Side-chain swaps in a minibinder against a PemK/MazF family toxin

The target, a type II toxin-antitoxin system PemK/MazF family toxin from Paenibacillus: MSITMLESENKTVKKDEVWLADLGESKGSRQGGLRPVLITTNNLGCKYSSVIQVAPITSSSTKKKLPTHVYVSASDVSFEKDSVIMFEQLFPLIKEVDLKFKLFDLPEKYYNDVDRAIQISSKRESRNFRN

The starting 91-residue minibinder: MTESFRRLMEFLREYAESLEDPELREKFLELVEKVERAPYEDVRRHLKEFLREYRERFLPEERKKFEEIIDAVPYVEGPYEEEAERRRRAQ

Backbone model:
Amino acid sequence: MSITMLESENKTVKKDEVWLADLGESKGSRQGGLRPVLITTNNLGCKYSSVIQVAPITSSSTKKKLPTHVYVSASDVSFEKDSVIMFEQLFPLIKEVDLKFKLFDLPEKYYNDVDRAIQISSKRESRNFRN
Amino acid sequence: MTESFRRLMEFLREYAESLEDPELREKFLELVEKVERAPYEDVRRHLKEFLREYRERFLPEERKKFEEIIDAVPYVEGPYEEEAERRRRAQ
């Protein structure tokens, strides 16, 4: 039974939690299906918004590193292999529909890296003309 | 049993309730009970075997979703807490 009510149906979701989420069908080169995601929306947004922003997680099979990537060691989390959180692929999800269940909390040692990656992915380019 | 594995079992039960064929639904619920008591390393195999056996009983959308669930199992923690503790003591 699916019940959409403000308090009894709201998933308790917080920033920096890792959840299994359904990204829907693939569209072009973007990911689809069930996969882990990091909750990037702050806690106020998580509490009051039906739409939240997430960063997808995949195994670190790519050889090319981007400044928007945060690499997570398998020894710190429950993943089978080392993984990467991809902040260049921030994705909106419907909290009550697309999030399935929480997997774990991202260890705090990664919080500064996450903040940096989010800034890099979205911050306006600096106009620095020293030369 | 870890919390994420318990939640996977709850998720599987919810999926089963969404199946349109009542006989398939009942068989899938039996599968969930079997998987819940199985060693974690066997979970994905049991799900795949069920898919092979009942493939034609699933609607196409149902089958695609089940395949996605099977592929998601490696992201779910098994009895990780006991394994991690065992590794620490064996150091």
């Amino acid at each position: 039974m699916s019940i959409t009510m403000l308090e009894s149906e709201n998933k308790t979701v917080k920033k920096d939690e890792v959840w299994l989420a359904d990204l829907g069908e693939s569209k072009g080169s973007r990911q689809g299906g069930l996969r882990p995601v990091l909750i990037t929306t702050n806690n106020l947004g998580c509490k009051y918004s039906s739409v939240i922003q997430v960063a997808p997680i995949t195994s670190s099979s790519t050889k090319k590193k981007l400044p928007t990537h945060v690499y997570v060691s398998a020894s710190d989390v429950s993943f089978e292999k080392d993984s990467v959180i991809m902040f260049e692929q921030l994705f909106p999800l419907i909290k009550e529909v697309d999030l399935k269940f929480k997997l774990f909390d991202l260890p705090e040692k990664y919080y500064n890296d996450v903040d940096r990656a989010i800034q890099i992915s979205s911050k306006r380019e600096s106009r620095n003309f020293r030369n | 049993m870890t919390e994420s594995f318990r939640r996977l079992m709850e998720f599987l039960r919810e999926y089963a309730e969404s199946l349109e064929d009542p006989e398939l639904r009942e068989k899938f619920l039996e599968l969930v009970e079997k998987v819940e008591r199985a060693p974690y390393e066997d979970v994905r195999r049991h799900l795949k075997e069920f898919l092979r056996e009942y493939r034609e009983r699933f609607l196409p959308e149902e089958r695609k979703k089940f395949e996605e669930i099977i592929d998601a199992v490696p992201y779910v923690e098994g009895p990780y807490e006991e394994e991690a503790e065992r590794r620490r003591r064996a150091q």

The site is largely a set of strands carrying the target's Leu20, Asp22, Leu34, Pro36 and Lys100 to Phe104, beside a loop spanning its Ser78 to Glu80. The binder meets it with helices 1 and 4. All structures and binding outcomes here are computational estimates, and none has been measured.

Each trial modifies the template, meaning the best design so far. Residues belong to the binder unless identified as the target's.

1. The swap p.Phe11Val replaces a helix 1 ring that rests on target Lys100 and Phe101. The variant is predicted to bind far more weakly and is dropped. No reliable pose emerges; valine is probably too short to cover the same nonpolar surface.

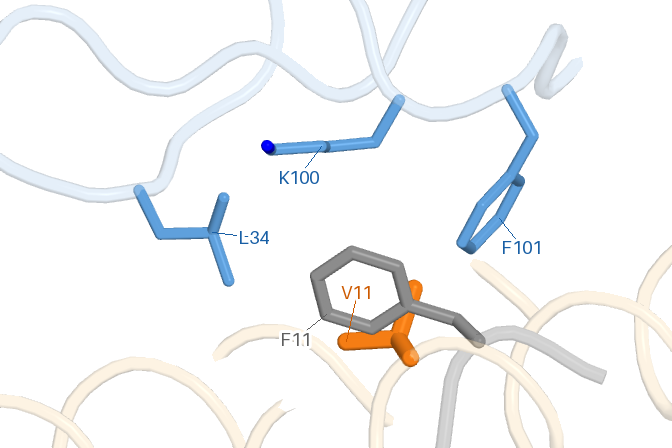
The p.Phe11Val swap near target Leu34, Lys100 and Phe101, with the old side chain gray, the new one orange and target residues blue. In every panel, a dashed line is a polar contact in that particular model; a bond that most other predictions lack is treated as absent in the text.

2. In helix 4, p.Lys64Thr changes a residue with no lasting target contact. It is predicted to be harmless but no help, so the template stays. Thr64 makes no steady contact either, which may explain the tolerance, although the binder shifts and loses hydrogen bonds from Arg7 and Glu77.

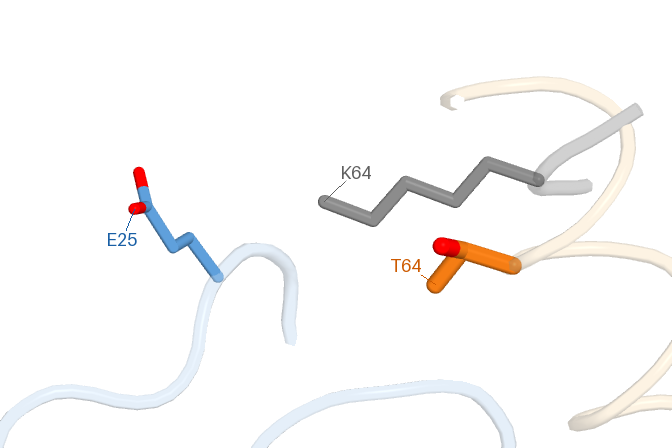
The p.Lys64Thr swap with target Glu25.

3. This trial combines p.Lys64Ala, p.Lys65Val, p.Pro74Glu and p.Glu77Lys in helix 4. Lys65 forms a salt bridge with target Asp22, Pro74 grazes target Glu80, and Glu77 hydrogen-bonds to target Ser78. The set is predicted to impair binding and is discarded. The pose is uncertain, but valine cannot keep the salt bridge, and Glu74 could repel target Glu80.

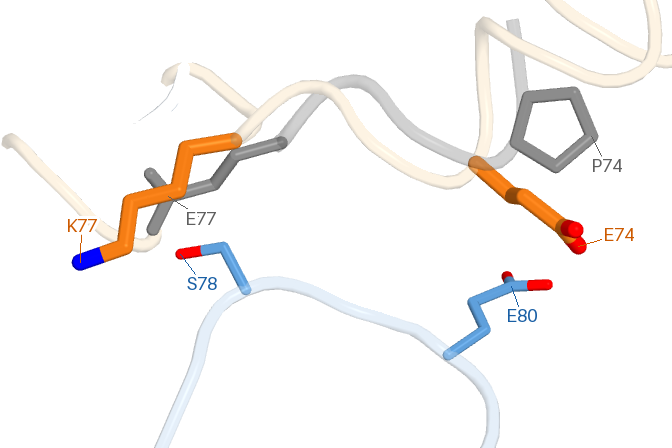
The p.Pro74Glu and p.Glu77Lys swaps with target Ser78 and Glu80.

4. The swaps are p.Arg7Glu, p.Leu8Tyr, p.Ile69Leu and p.Pro74Leu. Arg7 and Leu8 lie against target Phe101, and Arg7 also hydrogen-bonds to the target's Lys102 backbone. Ile69 and Pro74 brush target Leu34 and Glu80, respectively. Predicted to bind more weakly, the variant is set aside. It has no dependable pose, though altering two neighbors of target Phe101 may disturb helix 1's fit.

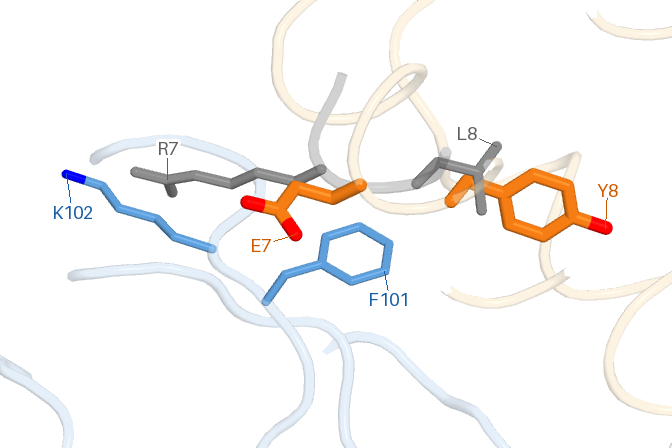
The p.Arg7Glu and p.Leu8Tyr swaps with target Phe101 and Lys102.

5. Here p.Leu8Met accompanies p.Glu77Arg, changing residues that touch target Phe101 and Ser78, respectively. The pair is predicted to improve binding, and both enter the template. Met8 still lies on target Phe101, while Arg77 only skims target Ser78. Pro74 now packs against target Glu80, and their backbones form a hydrogen bond. A closer fit to that loop may explain the gain, but neither swap is tested alone.

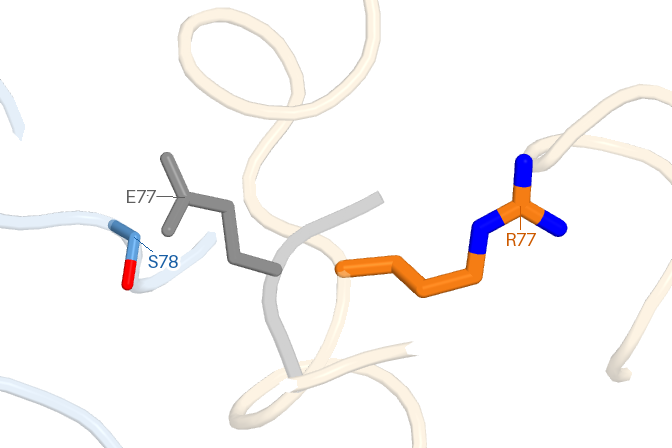
The p.Glu77Arg swap with target Ser78.

6. With p.Tyr75Glu, an acid replaces a helix 4 ring that contacts target Pro36 and Phe79 and hydrogen-bonds to the target's Ser59 backbone. Predicted binding is about unchanged, and Tyr75 stays. Glu75 only brushes target Ser78 and Glu80. The binder moves, losing the Lys65 salt bridge but bringing Phe11 against target Leu20, so new packing may offset the losses.

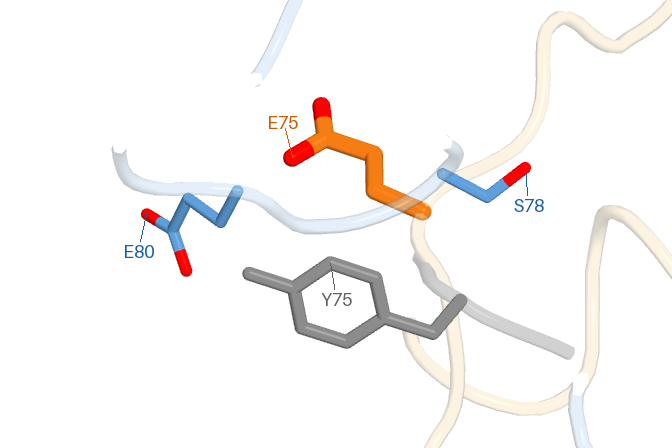
The p.Tyr75Glu swap with target Ser78 and Glu80, the old binder laid onto the new pose.

7. This trial joins p.Arg7Trp, p.Ala38Ser, p.Ala72Ser and p.Val76Leu. Arg7 and Val76 touch target Phe101, Ala72 lightly meets target Leu20 and Leu34, and Ala38 sits in a loop without steady contact. The combination is predicted to be harmful and is not kept. Trp7 reaches target Glu9, Lys11 and Phe101, and Leu76 moves onto target Leu103. The shifted pose loses Pro74's backbone hydrogen bond and Tyr75's packing on target Pro36, plausibly outweighing the additions.

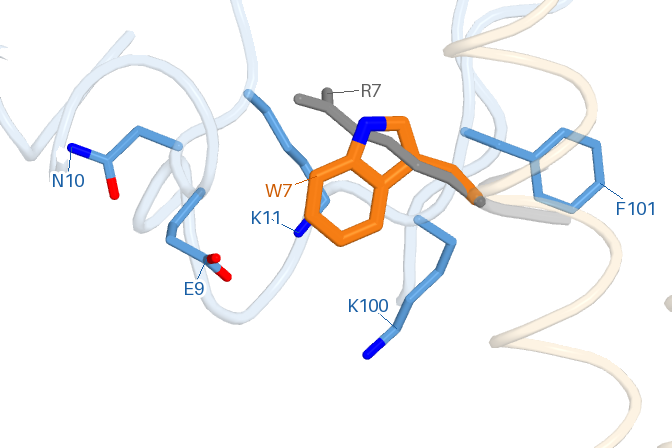
The p.Arg7Trp swap with target Glu9, Asn10, Lys11, Lys100 and Phe101, the old binder laid onto the new pose.

8. Next come p.Arg7Asn, p.Glu36Ala, p.Ile69Leu and p.Gly78Lys. Arg7 bonds to the target's Lys102 backbone and Ile69 rests on target Leu34, while the other two lack steady contacts. The variant is predicted to bind more weakly, leaving the template unchanged. Asn7 keeps contact with target Phe101 but not the hydrogen bond, Leu69 touches only lightly, and Ser4 leaves target Leu103. These small losses may add up.

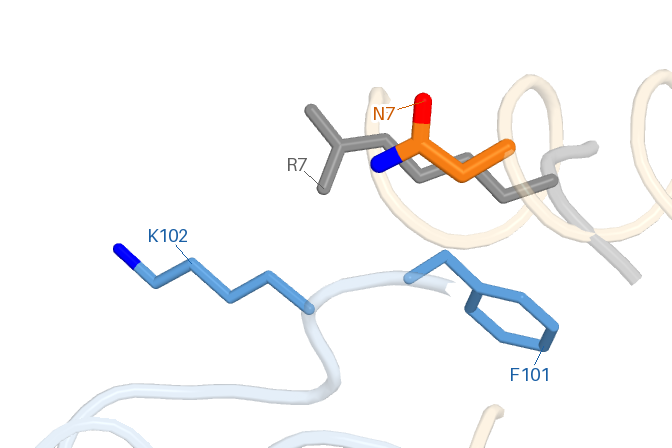
The p.Arg7Asn swap with target Phe101 and Lys102.

9. The set is p.Ser4Gln, p.Phe11Ser, p.Tyr75Phe and p.Glu81Phe. Ser4 touches target Leu103, Phe11 covers target Leu34, Lys100 and Phe101, and Tyr75 meets target Pro36, Ser59 and Phe79. Glu81 has no regular partner. Predicted to impair binding severely, the set is dropped. No credible pose results, and trial 1 suggests that losing the Phe11 ring could be enough.

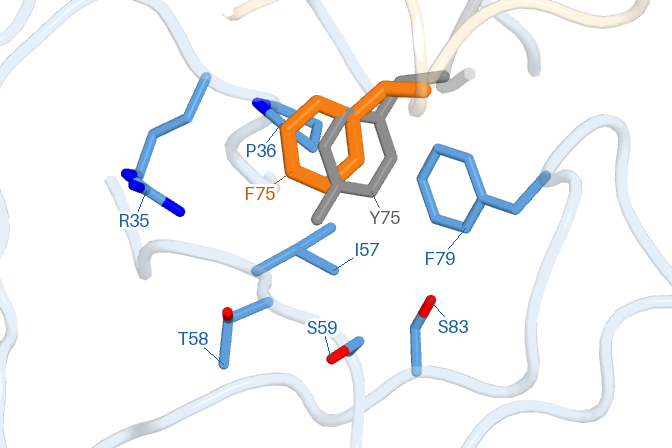
The p.Tyr75Phe swap with target Arg35, Pro36, Ile57, Thr58, Ser59, Phe79 and Ser83.

10. On its own, p.Phe11Ala trims the ring lying on target Leu34, Lys100 and Phe101 to a methyl group. This is predicted to be very harmful, so Phe11 stays. The pose is again unreliable. Since alanine suits helices well, lost packing is a likelier cause than a weakened helix.

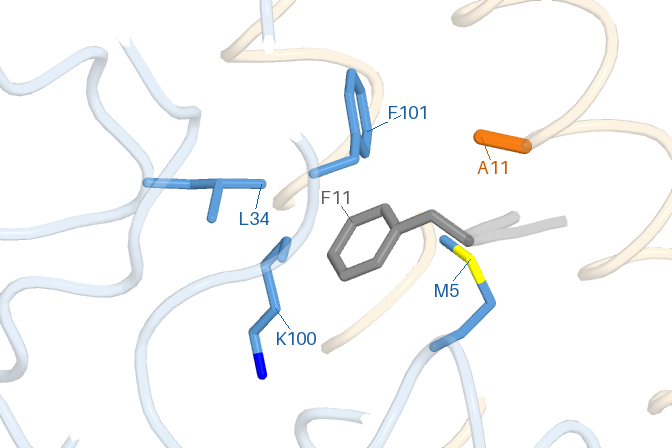
The p.Phe11Ala swap with target Met5, Leu34, Lys100 and Phe101.

11. This trial makes p.Arg7Asp, p.Phe11Ile, p.Glu68Asp and p.Pro74His. Arg7 and Phe11 share target Phe101, Glu68 touches target Gly33 near the like-charged target Asp22, and Pro74 holds target Glu80. The variant is predicted to bind much more weakly and is discarded. It has no well-defined pose. Branched isoleucine may be a poor substitute for a flat ring, though the other swaps could contribute.

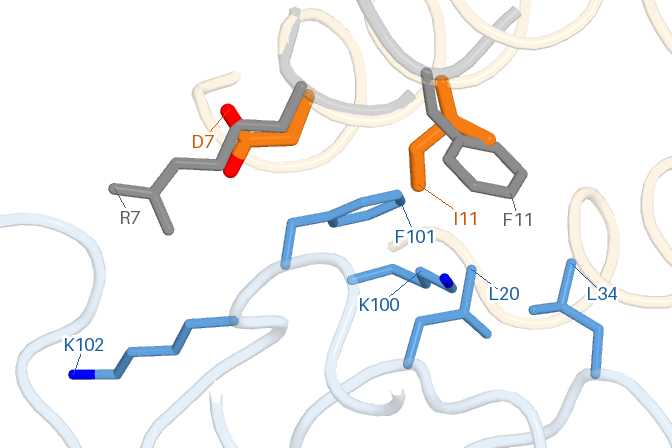
The p.Phe11Ile and p.Arg7Asp swaps with target Leu20, Leu34, Lys100, Phe101 and Lys102, the variant laid onto the earlier design's pose.

12. The swaps are p.Tyr40Leu, p.Ile69Phe, p.Tyr75Asp and p.Pro79Ala. Tyr40 in helix 3 grazes target Glu80, Ile69 meets target Leu34, Tyr75 lies on target Pro36 and Phe79, and Pro79 lacks steady contact. Together they are predicted to be neutral, and none is retained. In a shifted pose, Phe69 spans target Leu20, Leu34 and Phe101, and Asp75 forms a backbone hydrogen bond with target Ser78. A salt bridge from Lys48 to target Glu80 appears as Lys65's disappears, so gains and losses may cancel.

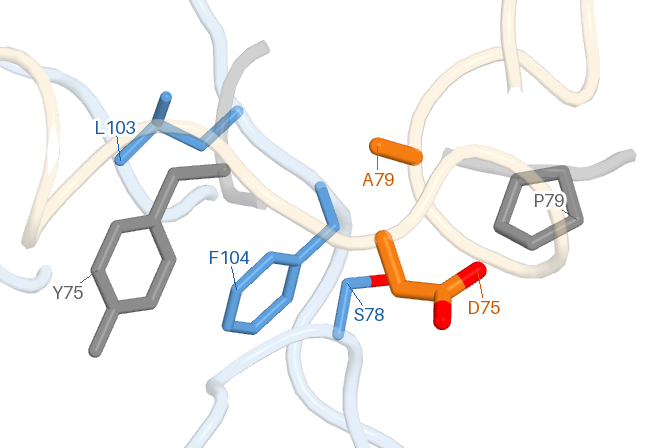
The p.Tyr75Asp and p.Pro79Ala swaps with target Ser78, Leu103 and Phe104, the old binder laid onto the new pose.

13. The swap p.Gly78Ala adds a methyl group at a helix 4 position with no steady target contact. The variant is predicted to bind more tightly and becomes the template. Ala78 makes no steady contact itself, but hydrogen bonds appear from Tyr75's backbone to target Ser78, and from Arg77 to the backbones of target Ala74 and Val77. Alanine is less flexible than glycine and probably steadies the helix, positioning its neighbors.

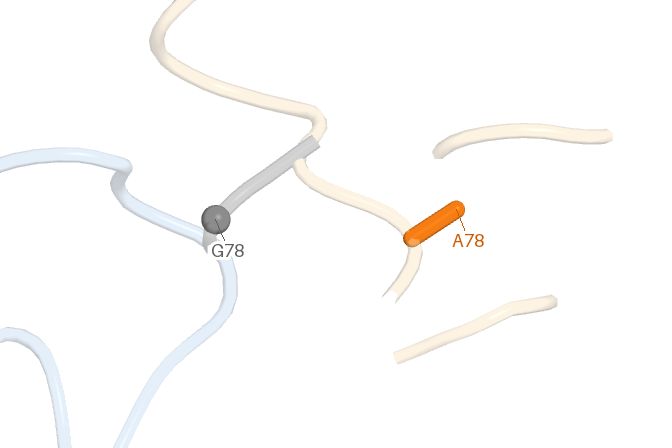
The p.Gly78Ala swap, the old binder laid onto the new pose, with no target residue near enough to draw.

14. Here p.Ser4Tyr, p.Tyr40Asp, p.Glu68Gln and p.Tyr75Phe come together. Ser4 touches target Leu103, Tyr40 hydrogen-bonds to target Glu80, Glu68 is near target Asp22, and Tyr75 packs against target Pro36 and Phe79. The set is predicted to be strongly harmful and is dropped. Without a trustworthy pose the cause is unclear, but Tyr4 may crowd the target, and Asp40 could repel target Glu80.

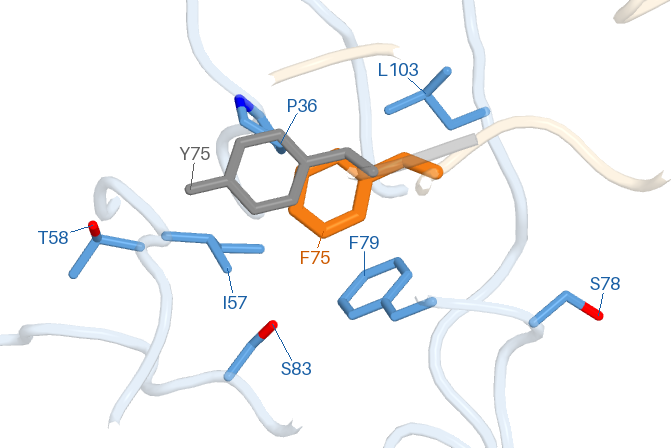
The p.Tyr75Phe swap with target Pro36, Ile57, Thr58, Ser78, Phe79, Ser83 and Leu103.

15. This trial pairs p.Ser4Thr, beside target Leu103, with p.Tyr75Gln, beside target Pro36 and Phe79. The pair is predicted to impair binding sharply, so the template stands. Both new residues make only glancing contacts, and the binder shifts, losing hydrogen bonds from Arg7 and Tyr40. Acids at position 75 were tolerated on an earlier template, so the missing ring may not be the whole explanation.

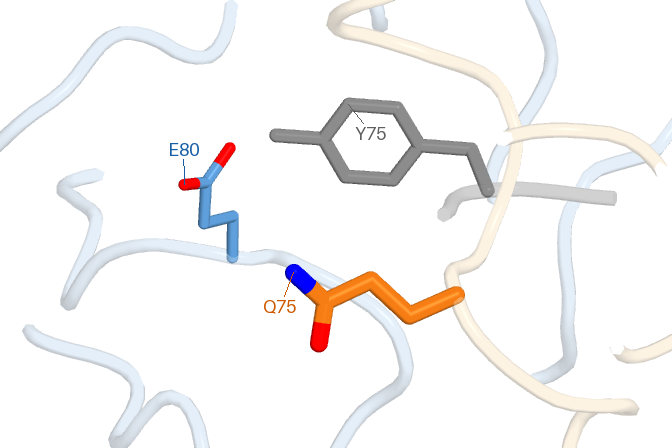
The p.Tyr75Gln swap with target Glu80, the old binder laid onto the new pose.

16. The swaps p.Met8Tyr, p.Ala72Ile, p.Pro74Tyr and p.Tyr75Met change residues touching target Phe101, Leu20, Glu80 and Pro36, respectively. Predicted to bind far more weakly, the variant is set aside. Ile72 spreads onto target Leu34, Arg35 and Pro36, Tyr74 hydrogen-bonds to target Lys81, and Met75 reaches target Thr58. Meanwhile Ser4, Arg7 and Phe11 each lose a contact, suggesting that the added bulk compromises helix 1's fit.

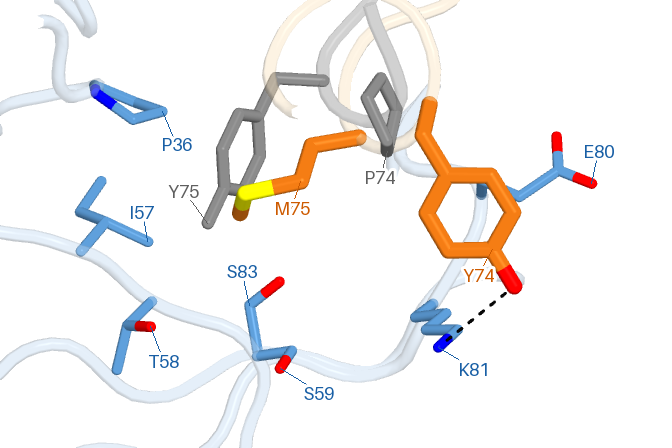
The p.Tyr75Met and p.Pro74Tyr swaps with target Pro36, Ile57, Thr58, Ser59, Glu80, Lys81 and Ser83.

17. This trial combines p.Glu10Arg, p.Leu47Phe, p.Lys65Arg and p.Val76Leu. Glu10 and Leu47 have no steady contacts, Lys65 now only grazes target Asp22, and Val76 rests on target Phe101. The set is predicted to be helpful, and all four are kept. Arg65 forms a salt bridge with target Asp22 and packs on target Leu34, despite nearing the positive target Lys100. Leu76 stays on target Phe101, and Arg10 brushes target Thr4. As the pose shifts, Ser4 takes over Arg7's hydrogen bond to the target's Lys102 backbone. Arginine's longer reach at position 65 may help, but no swap is isolated.

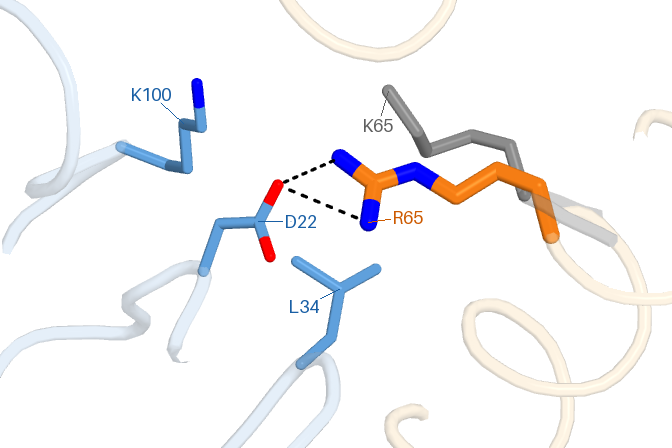
The p.Lys65Arg swap with target Asp22, Leu34 and Lys100.

The best design carries the swaps from trials 5, 13 and 17. It has a confidently modelled interface and is predicted to bind far more tightly than the start.

Its sequence: MTESFRRMMRFLREYAESLEDPELREKFLELVEKVERAPYEDVRRHFKEFLREYRERFLPEERKRFEEIIDAVPYLRAPYEEEAERRRRAQ

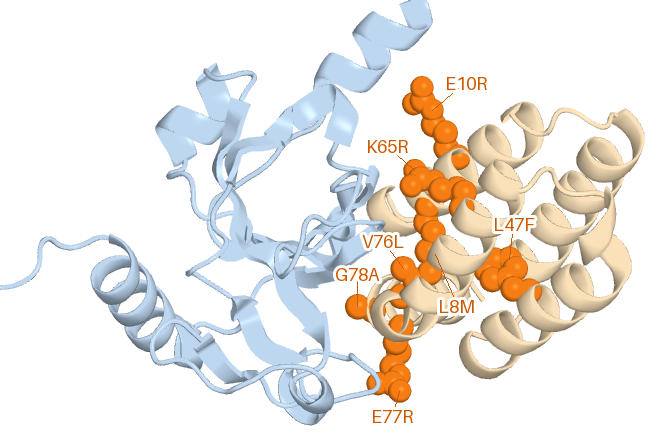
The whole final complex, target pale blue and binder pale orange, with side chains that differ from the start as orange spheres.

For this target, the predictions most clearly favor phenylalanine at binder position 11, covering target Leu34, Lys100 and Phe101, with nonpolar Met8 and Leu76 also packed on target Phe101. Alanine is favored over glycine at position 78, which in the final model touches target Phe104. The target's acids are met by positive side chains, Arg65 at its Asp22 and Arg44 at its Glu80. Pro74 and Tyr40 also hold target Glu80, while Tyr75 covers target Pro36 and Phe79 but is sometimes replaceable.

Above all, the predictions argue against smaller side chains at position 11. They also caution against enlarging Ser4 or replacing Arg7 or Pro74, although those changes appear only in combinations. Extra bulk deserves care, since new contacts in one place can come with losses in another.